Interviewer: The target is a metalloregulator ArsR/SmtB family transcription factor: MATRAQQREQSAADALAALGNRTRLRVFKLLVRAGPQGTNIGTIQRLLGVPATTLGHHLGTLAAAGLVSQDRRGREVICTANFKAIGEVLAYVKEECCAGVTFDEGSRAA

The starting antibody Fv, numbered sequentially along each chain, is: VH: QVQLVQSGAEVKKPGASVKVSCKAFGYTFTSHAMHWVRQAPGQGLEWVGWIFIDYGFINYAQKFQGRVTMTRDTSISTAYMELSRLRSDDTAVYYCARDLGTGLGLDIWGQGTMVTVSS VL: DIQMTQSPSSVSASVGDRVTIACRASESIRNKLNWYQQRPGKAPQLLIYAASNLESGVPSRFSGSGSGTDFTLTINSLQPEDFATYYCQQIYGKTATFGGGTKLEIK

The predicted pose of the binder on its target:
């Protein structure tokens, strides 16, 4: 029942909330540095010093927001950043930069 | 209004390349990914790939890896898809489509460009 | 790549009928499933996004449902303009793949 604009806003809010944690931001930035190839969960654990269960929850949160993909390859799980998704979130935030707003006591601009 | 206008039909010989253009109107071109989707005569839709316009990151369907290149020129709001080493089964209508973002679908489609590959 | 299996491949129905089209993903795609309508000779048009949300201008006789791997498009009380081909599409993660399509023909 939400409009398309409301759903786009909600998706951006969810992604930003997922990144609004210092550990999740560090995980995400690590995956950005890893590039399209990504890296396995073990490497993330070693580089960031995050316990396995805690990392699993953080990756789950990032994946639920569409910011990270997890691909099982045999016994490994390869994590990659979703560059399209983060690009879309950042574009949403900066769209209409400096376009101004209209405000009136008898009506409100959307 | 919001629309995507594609370049005209192309006839090519096997082994050649084709470059299809897609000009965007009426929206912030750099805020979205552009997808390319093809449809062979009488067949279903086949996703070719996307390019996120702002920073130029791409993802191609595995089938096209090594033969497709997606680019854009933000100064003229135009996306491009180039397909090389053409063969007869590349004969199809090629569509560009705007990704609204965040899983909300491909909401604006170009009119399609017929590419025919024949001897 | 995530595979999308669409069924049936074709269906014959009469004006006023109710039709159900199924789409299955090879792995969970949450609600990141879209439906498109394509009339002959035309580009596809977005019909439903995020599994269940109608695109602007789409009649309420269309509805979508499902999450995870199993999704359904339902058309209640078919109209003459509804005879077209329908495609599901996943847009989860890094790829965007289509189902094989369902051609809805007049009986």

Designer: Every structure and binding effect we discuss is a computed prediction, not a measurement.

Interviewer: The first design pairs H:T102R in the heavy chain's CDR-H3 loop with L:K94G in the light chain's CDR-L3. What happens?

Designer: The starting antibody has no reliable placement on the target, so neither old residue has contacts to describe. The pair comes out behind in the prediction. It cannot be placed either, which leaves the reason unknown, and the start remains the working design.

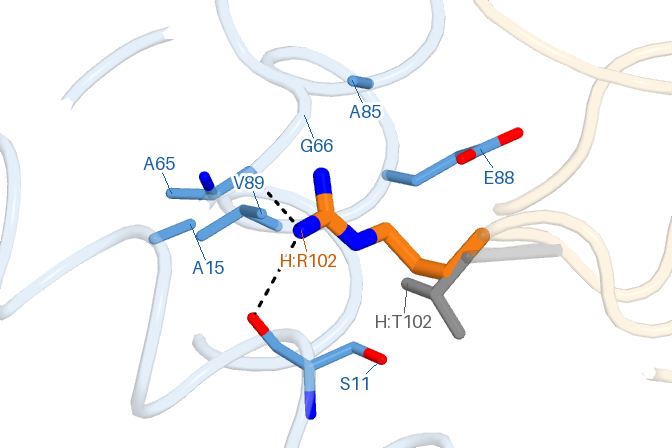
H:T102R near target Ser11, Glu88 and Val89, with the old side chain gray, the new one orange and target residues blue. The close-ups each come from a single predicted structure, whose polar contacts are dashed; the description keeps to bonds found in a majority of the models.

Interviewer: What about L:G93M, in CDR-L3?

Designer: The glycine has no known contacts. Methionine comes out ahead in the prediction and enters the working design. The antibody now has a credible placement, with L:Met93 against target Gly66. A flexible, nonpolar side chain probably supplies packing that glycine cannot.

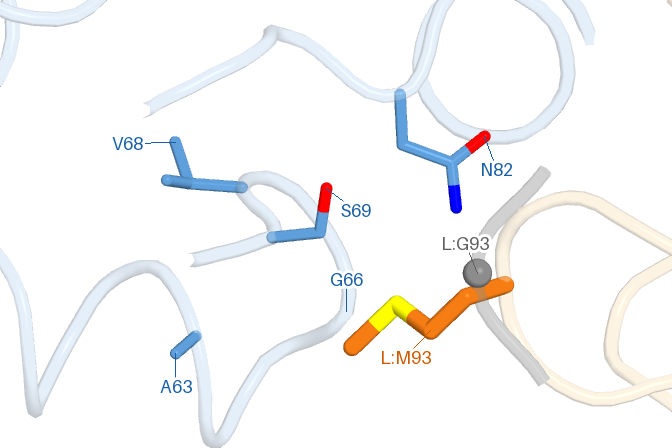
L:G93M with target Gly66, Val68, Ser69 and Asn82.

Interviewer: How does H:F52I fare in CDR-H2?

Designer: H:Phe52 rests against target Gly87 and Glu88. Isoleucine falls far behind in the prediction, and the placement becomes uncertain. Its branched shape may fit poorly where a flat ring lies over the backbone that glycine leaves exposed.

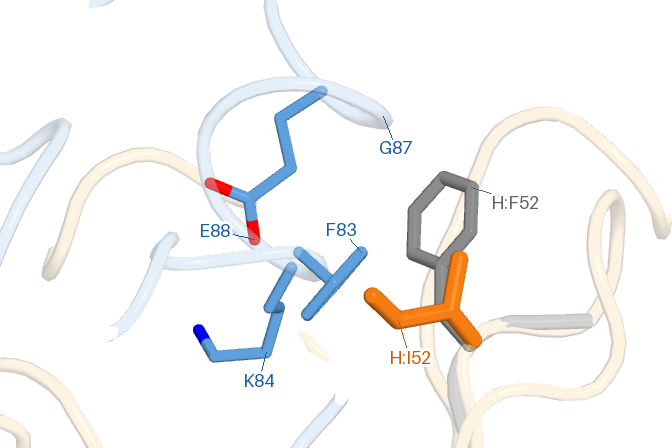
H:F52I overlaid on the working design's pose, beside target Gly87 and Glu88.

Interviewer: And L:E55Q, in CDR-L2?

Designer: L:Glu55 forms a salt bridge with target Arg4. The prediction puts glutamine far behind, with no dependable pose. Glutamine has nearly the same shape but is neutral, so the missing negative charge is the likely cause.

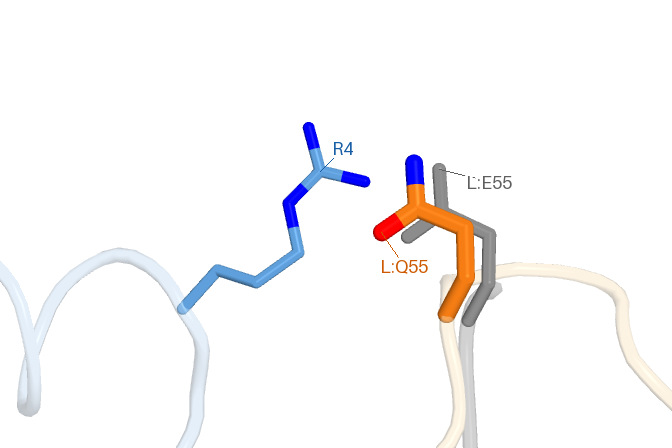
L:E55Q overlaid on the working design's pose, beside target Arg4.

Interviewer: Suppose H:F52H comes together with L:R30K, in CDR-L1?

Designer: H:Phe52 covers target Gly87 and Glu88, while L:Arg30 hydrogen-bonds to the backbone of target Ala64. This design comes out far behind in the prediction and has no settled position. The more polar histidine ring may pack less well, but this pairing cannot separate the two effects.

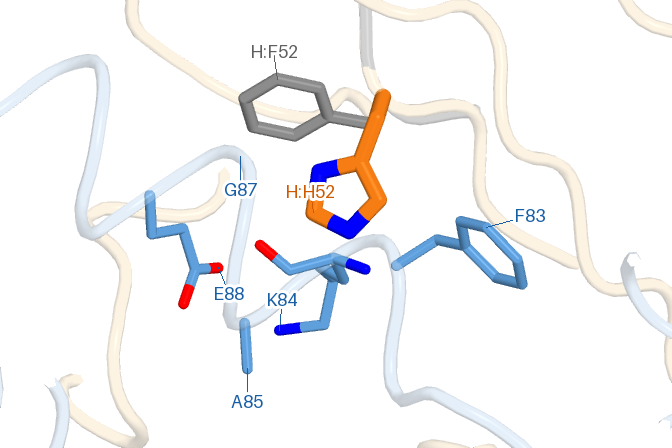
H:F52H overlaid on the working design's pose, near target Phe83, Gly87 and Glu88.

Interviewer: What does H:T102Q do?

Designer: H:Thr102 touches target Ser11, and its backbone hydrogen-bonds to target Glu88. Glutamine comes out about level, so threonine stays. The longer amide keeps those contacts and adds hydrogen bonds to target Glu88 and the Ala85 backbone, while H:Tyr55 loses contact with target Leu90. That loss, or the cost of taking polar groups out of water, may cancel the gains.

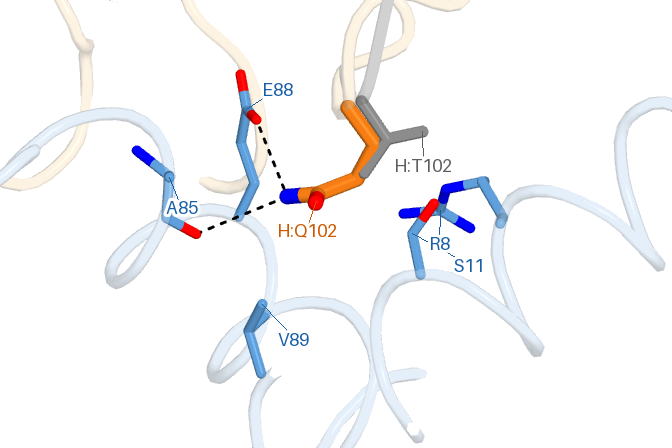
H:T102Q with target Ser11, Ala85 and Glu88.

Interviewer: How about L:Y49F in the framework, with L:N53D in CDR-L2?

Designer: L:Tyr49 lies against target Arg4, and L:Asn53 only grazes target Met1, Ala2 and Gln7. The prediction is essentially unchanged, and neither substitution is kept. Phenylalanine contacts target Thr3 and Arg4, and aspartate hydrogen-bonds to Gln7. The ring appears able to pack without its hydroxyl, at least in this combination.

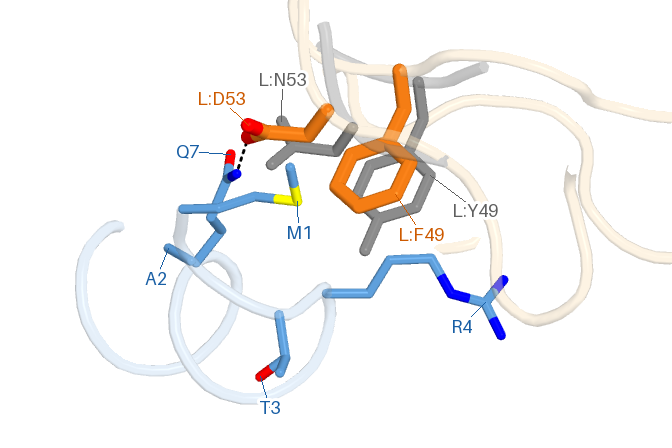
L:Y49F and L:N53D with target Thr3, Arg4 and Gln7.

Interviewer: What follows from H:L104Y, in CDR-H3?

Designer: H:Leu104 sits against target Arg4 and Gln7. Tyrosine lands far behind in the prediction, without a trustworthy pose. Its long, rigid ring may not fit the space that leucine occupies.

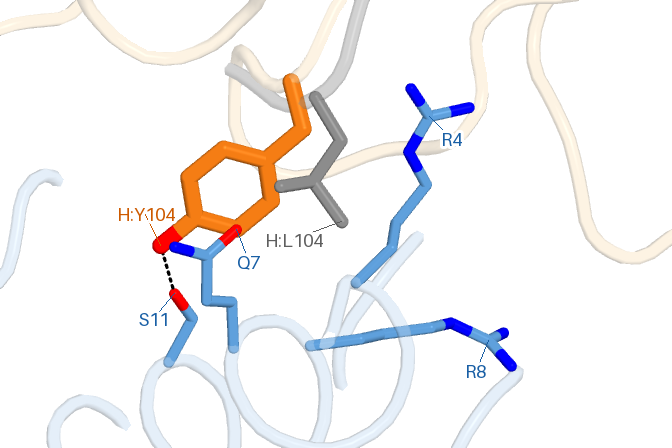
H:L104Y with target Arg4, Gln7, Arg8 and Ser11.

Interviewer: And L:R30K on its own?

Designer: The arginine donates a hydrogen bond to the target's Ala64 backbone. Lysine finishes roughly even and is not adopted. It makes the same bond, so either positive side chain seems to serve. This points to H:F52H as the likelier cause of the earlier pair's setback.

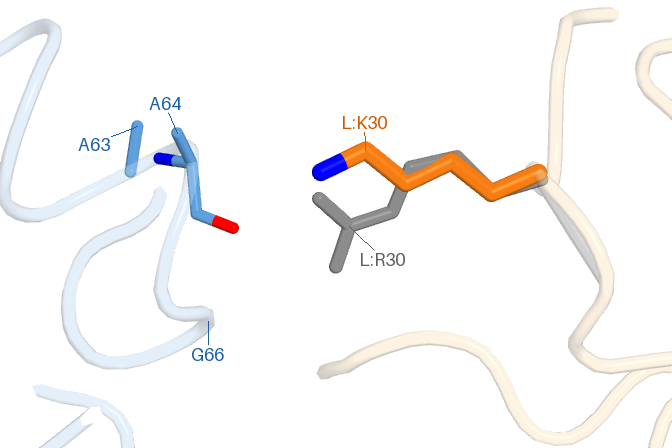
L:R30K with target Ala63, Ala64 and Gly66.

Interviewer: Where does H:L100Y, in CDR-H3, end up?

Designer: H:Leu100 contacts only target Arg4. Tyrosine comes out ahead in the prediction and joins L:Met93 in the working design. It reaches both Arg4 and Arg8 of the target, plausibly because a broad ring packs well against arginine. Elsewhere, H:Thr102 leaves target Ser11 but gains hydrogen bonds to Lys84 and Glu88, and L:Arg30 gains one to the target's Ala63 backbone.

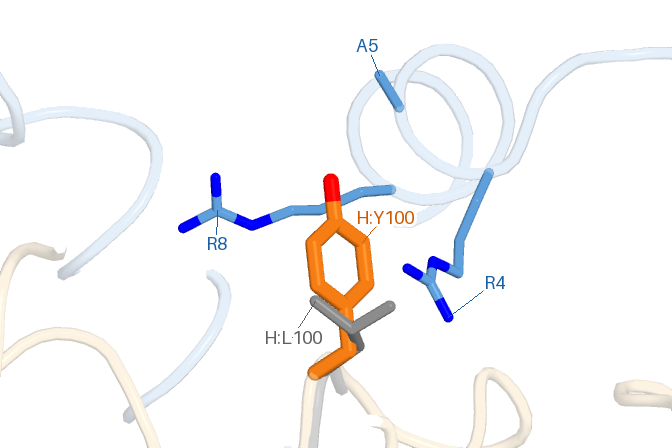
H:L100Y with target Arg4, Ala5 and Arg8.

Interviewer: What if CDR-H2 takes both H:F52S and H:F57W?

Designer: H:Phe52 lies over target Gly87 and Glu88, and H:Phe57 meets target Phe83. The result is about a tie, so both phenylalanines stay. Serine makes no consistent contact, while tryptophan spans target Phe83 and Ile86. H:Thr102 trades its two added hydrogen bonds for contact with target Ser11 again. Tryptophan may offset the lost packing, or small serine may avoid the awkward fit suspected for isoleucine and histidine.

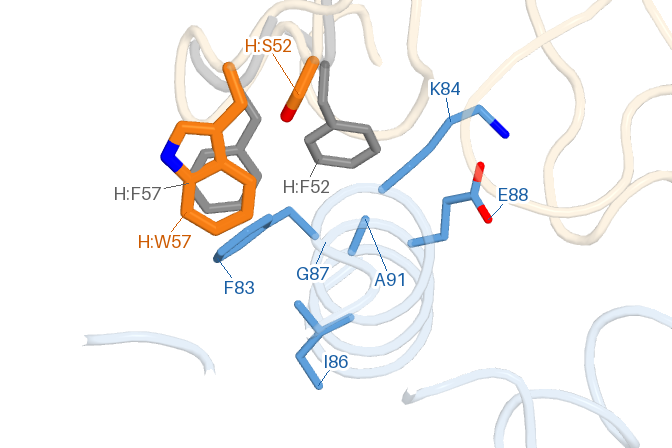
H:F52S and H:F57W with target Phe83, Ile86, Gly87 and Glu88.

Interviewer: How do L:E55W and L:M93Y do together?

Designer: L:Glu55 pairs with target Arg4, and L:Met93 now touches target Gly66, Val68, Ser69 and Asn82. In the prediction the design drops far behind, and its position is unresolved. Losing the salt bridge could be enough, as L:E55Q suggests, so the effect of the tyrosine is unknown.

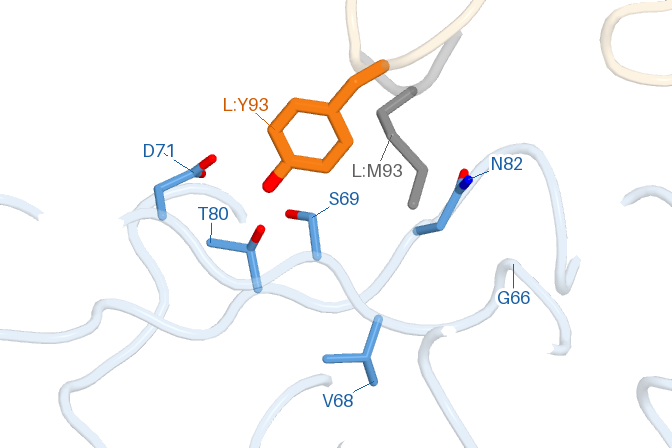
L:M93Y overlaid on the working design's pose, near target Gly66, Val68, Ser69 and Asn82.

Interviewer: And H:A33Y, in CDR-H1, with H:L104Q?

Designer: H:Ala33 sits against target Lys84, and H:Leu104 against target Arg4, Gln7 and Arg8. The pair comes out far behind in the prediction, with no reliable placement. Tyrosine might crowd a small space, or glutamine might sacrifice nonpolar packing, but neither can be singled out.

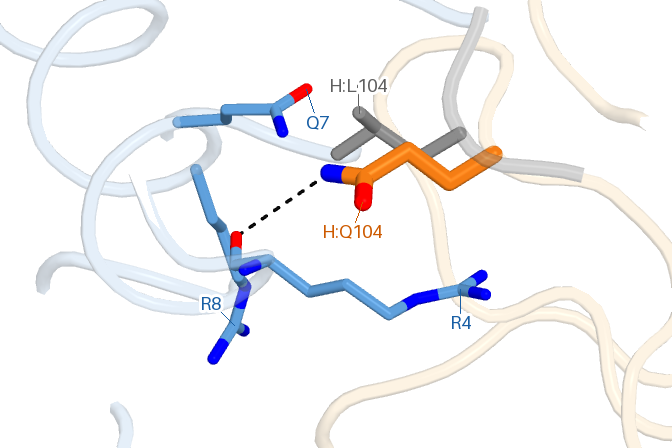
H:L104Q with target Arg4, Gln7 and Arg8.

Interviewer: What about H:S31L, in CDR-H1, with H:T102F?

Designer: H:Ser31 hydrogen-bonds to target Glu95, and H:Thr102 to target Lys84 and Glu88. This design comes out far ahead in the prediction, and both substitutions are carried forward. Leucine rests on target Ala91 and Glu95. Phenylalanine keeps the backbone bond to Glu88 and settles among target Arg8, Ser11, Ala12, Glu88 and Val89, though H:Asp107 loses its packing against target Arg4. Covering more helical surface with nonpolar side chains probably outweighs the lost hydrogen bonds, but the credit belongs to the pair.

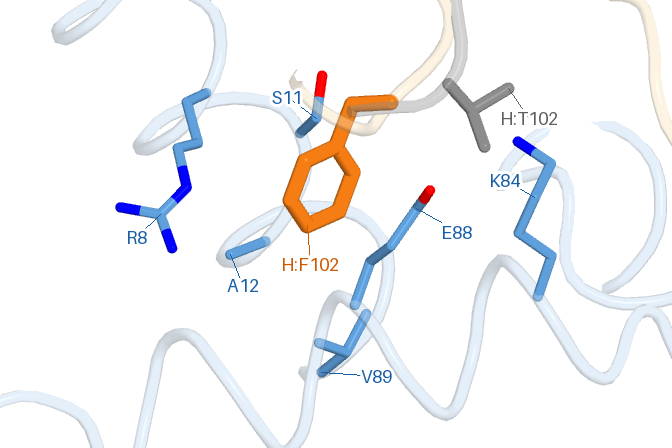
H:T102F with target Arg8, Ser11, Ala12, Glu88 and Val89.

Interviewer: What does H:Y100L do in this setting?

Designer: H:Tyr100 lies against target Arg4 and Arg8. Restoring leucine puts the design behind in the prediction, so tyrosine stays. Leucine reaches only Arg4, which supports the idea that covering both arginines helps.

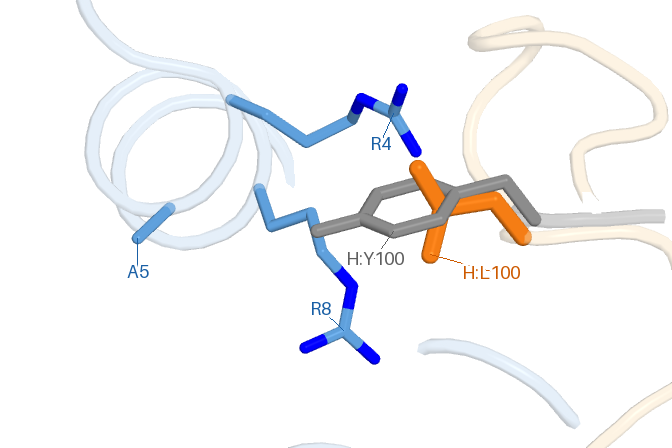
H:Y100L with target Arg4, Ala5 and Arg8.

Interviewer: And L:I91W, in CDR-L3?

Designer: L:Ile91 just brushes target Lys84. Tryptophan comes out behind in the prediction. It packs against that lysine, and the L:Met93 backbone gains a hydrogen bond to target Asn82, so the contacts do not explain the result.

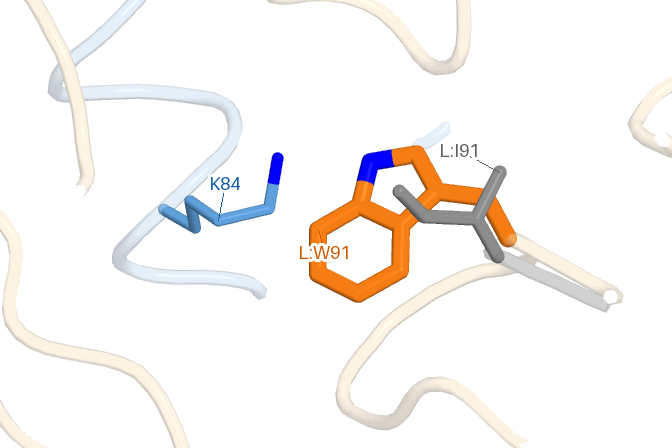
L:I91W with target Lys84.

Interviewer: Which design is best overall?

Designer: The one carrying H:S31L, H:L100Y, H:T102F and L:G93M. It comes out far ahead of the start in the prediction, and its interface is modelled with moderate confidence. Its sequence is: VH: QVQLVQSGAEVKKPGASVKVSCKAFGYTFTLHAMHWVRQAPGQGLEWVGWIFIDYGFINYAQKFQGRVTMTRDTSISTAYMELSRLRSDDTAVYYCARDYGFGLGLDIWGQGTMVTVSS VL: DIQMTQSPSSVSASVGDRVTIACRASESIRNKLNWYQQRPGKAPQLLIYAASNLESGVPSRFSGSGSGTDFTLTINSLQPEDFATYYCQQIYMKTATFGGGTKLEIK

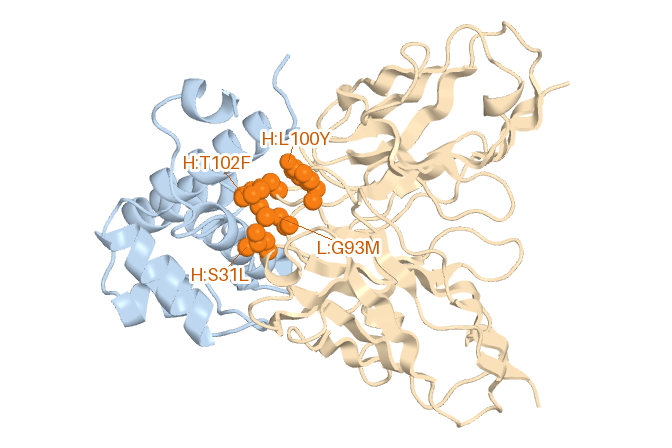
The whole final complex, with the target pale blue, the binder pale orange and side chains that differ from the start as orange spheres.

Interviewer: So what does this target want from a binder?

Designer: The predictions favor broad packing against its helices. In CDR-H3, that means aromatic H:Tyr100 on target Arg4 and Arg8, with medium-sized, nonpolar H:Leu104 alongside. They also favor H:Phe102 between the target's Ser11 and Val89 regions, in combination with H:Leu31 on Ala91 and Glu95. Flexible L:Met93 suits the target patch at Gly66, Val68 and Ser69, while the rings of H:Phe52 and H:Phe57 cover target Phe83, Gly87 and Glu88.

They favor matched charges too, most clearly acidic L:Glu55 facing target Arg4. The modelled salt bridges from H:Asp107 to target Arg4, H:Asp99 to Lys84, H:Asp54 to Lys94 and L:Lys94 to Asp71 fit that pattern, though no design isolates them.

The predictions argue against neutralizing L:Glu55, putting isoleucine or probably histidine in place of H:Phe52, and swapping H:Leu104 or L:Ile91 for a bulky ring. Extra hydrogen bonds do not reliably improve predicted binding.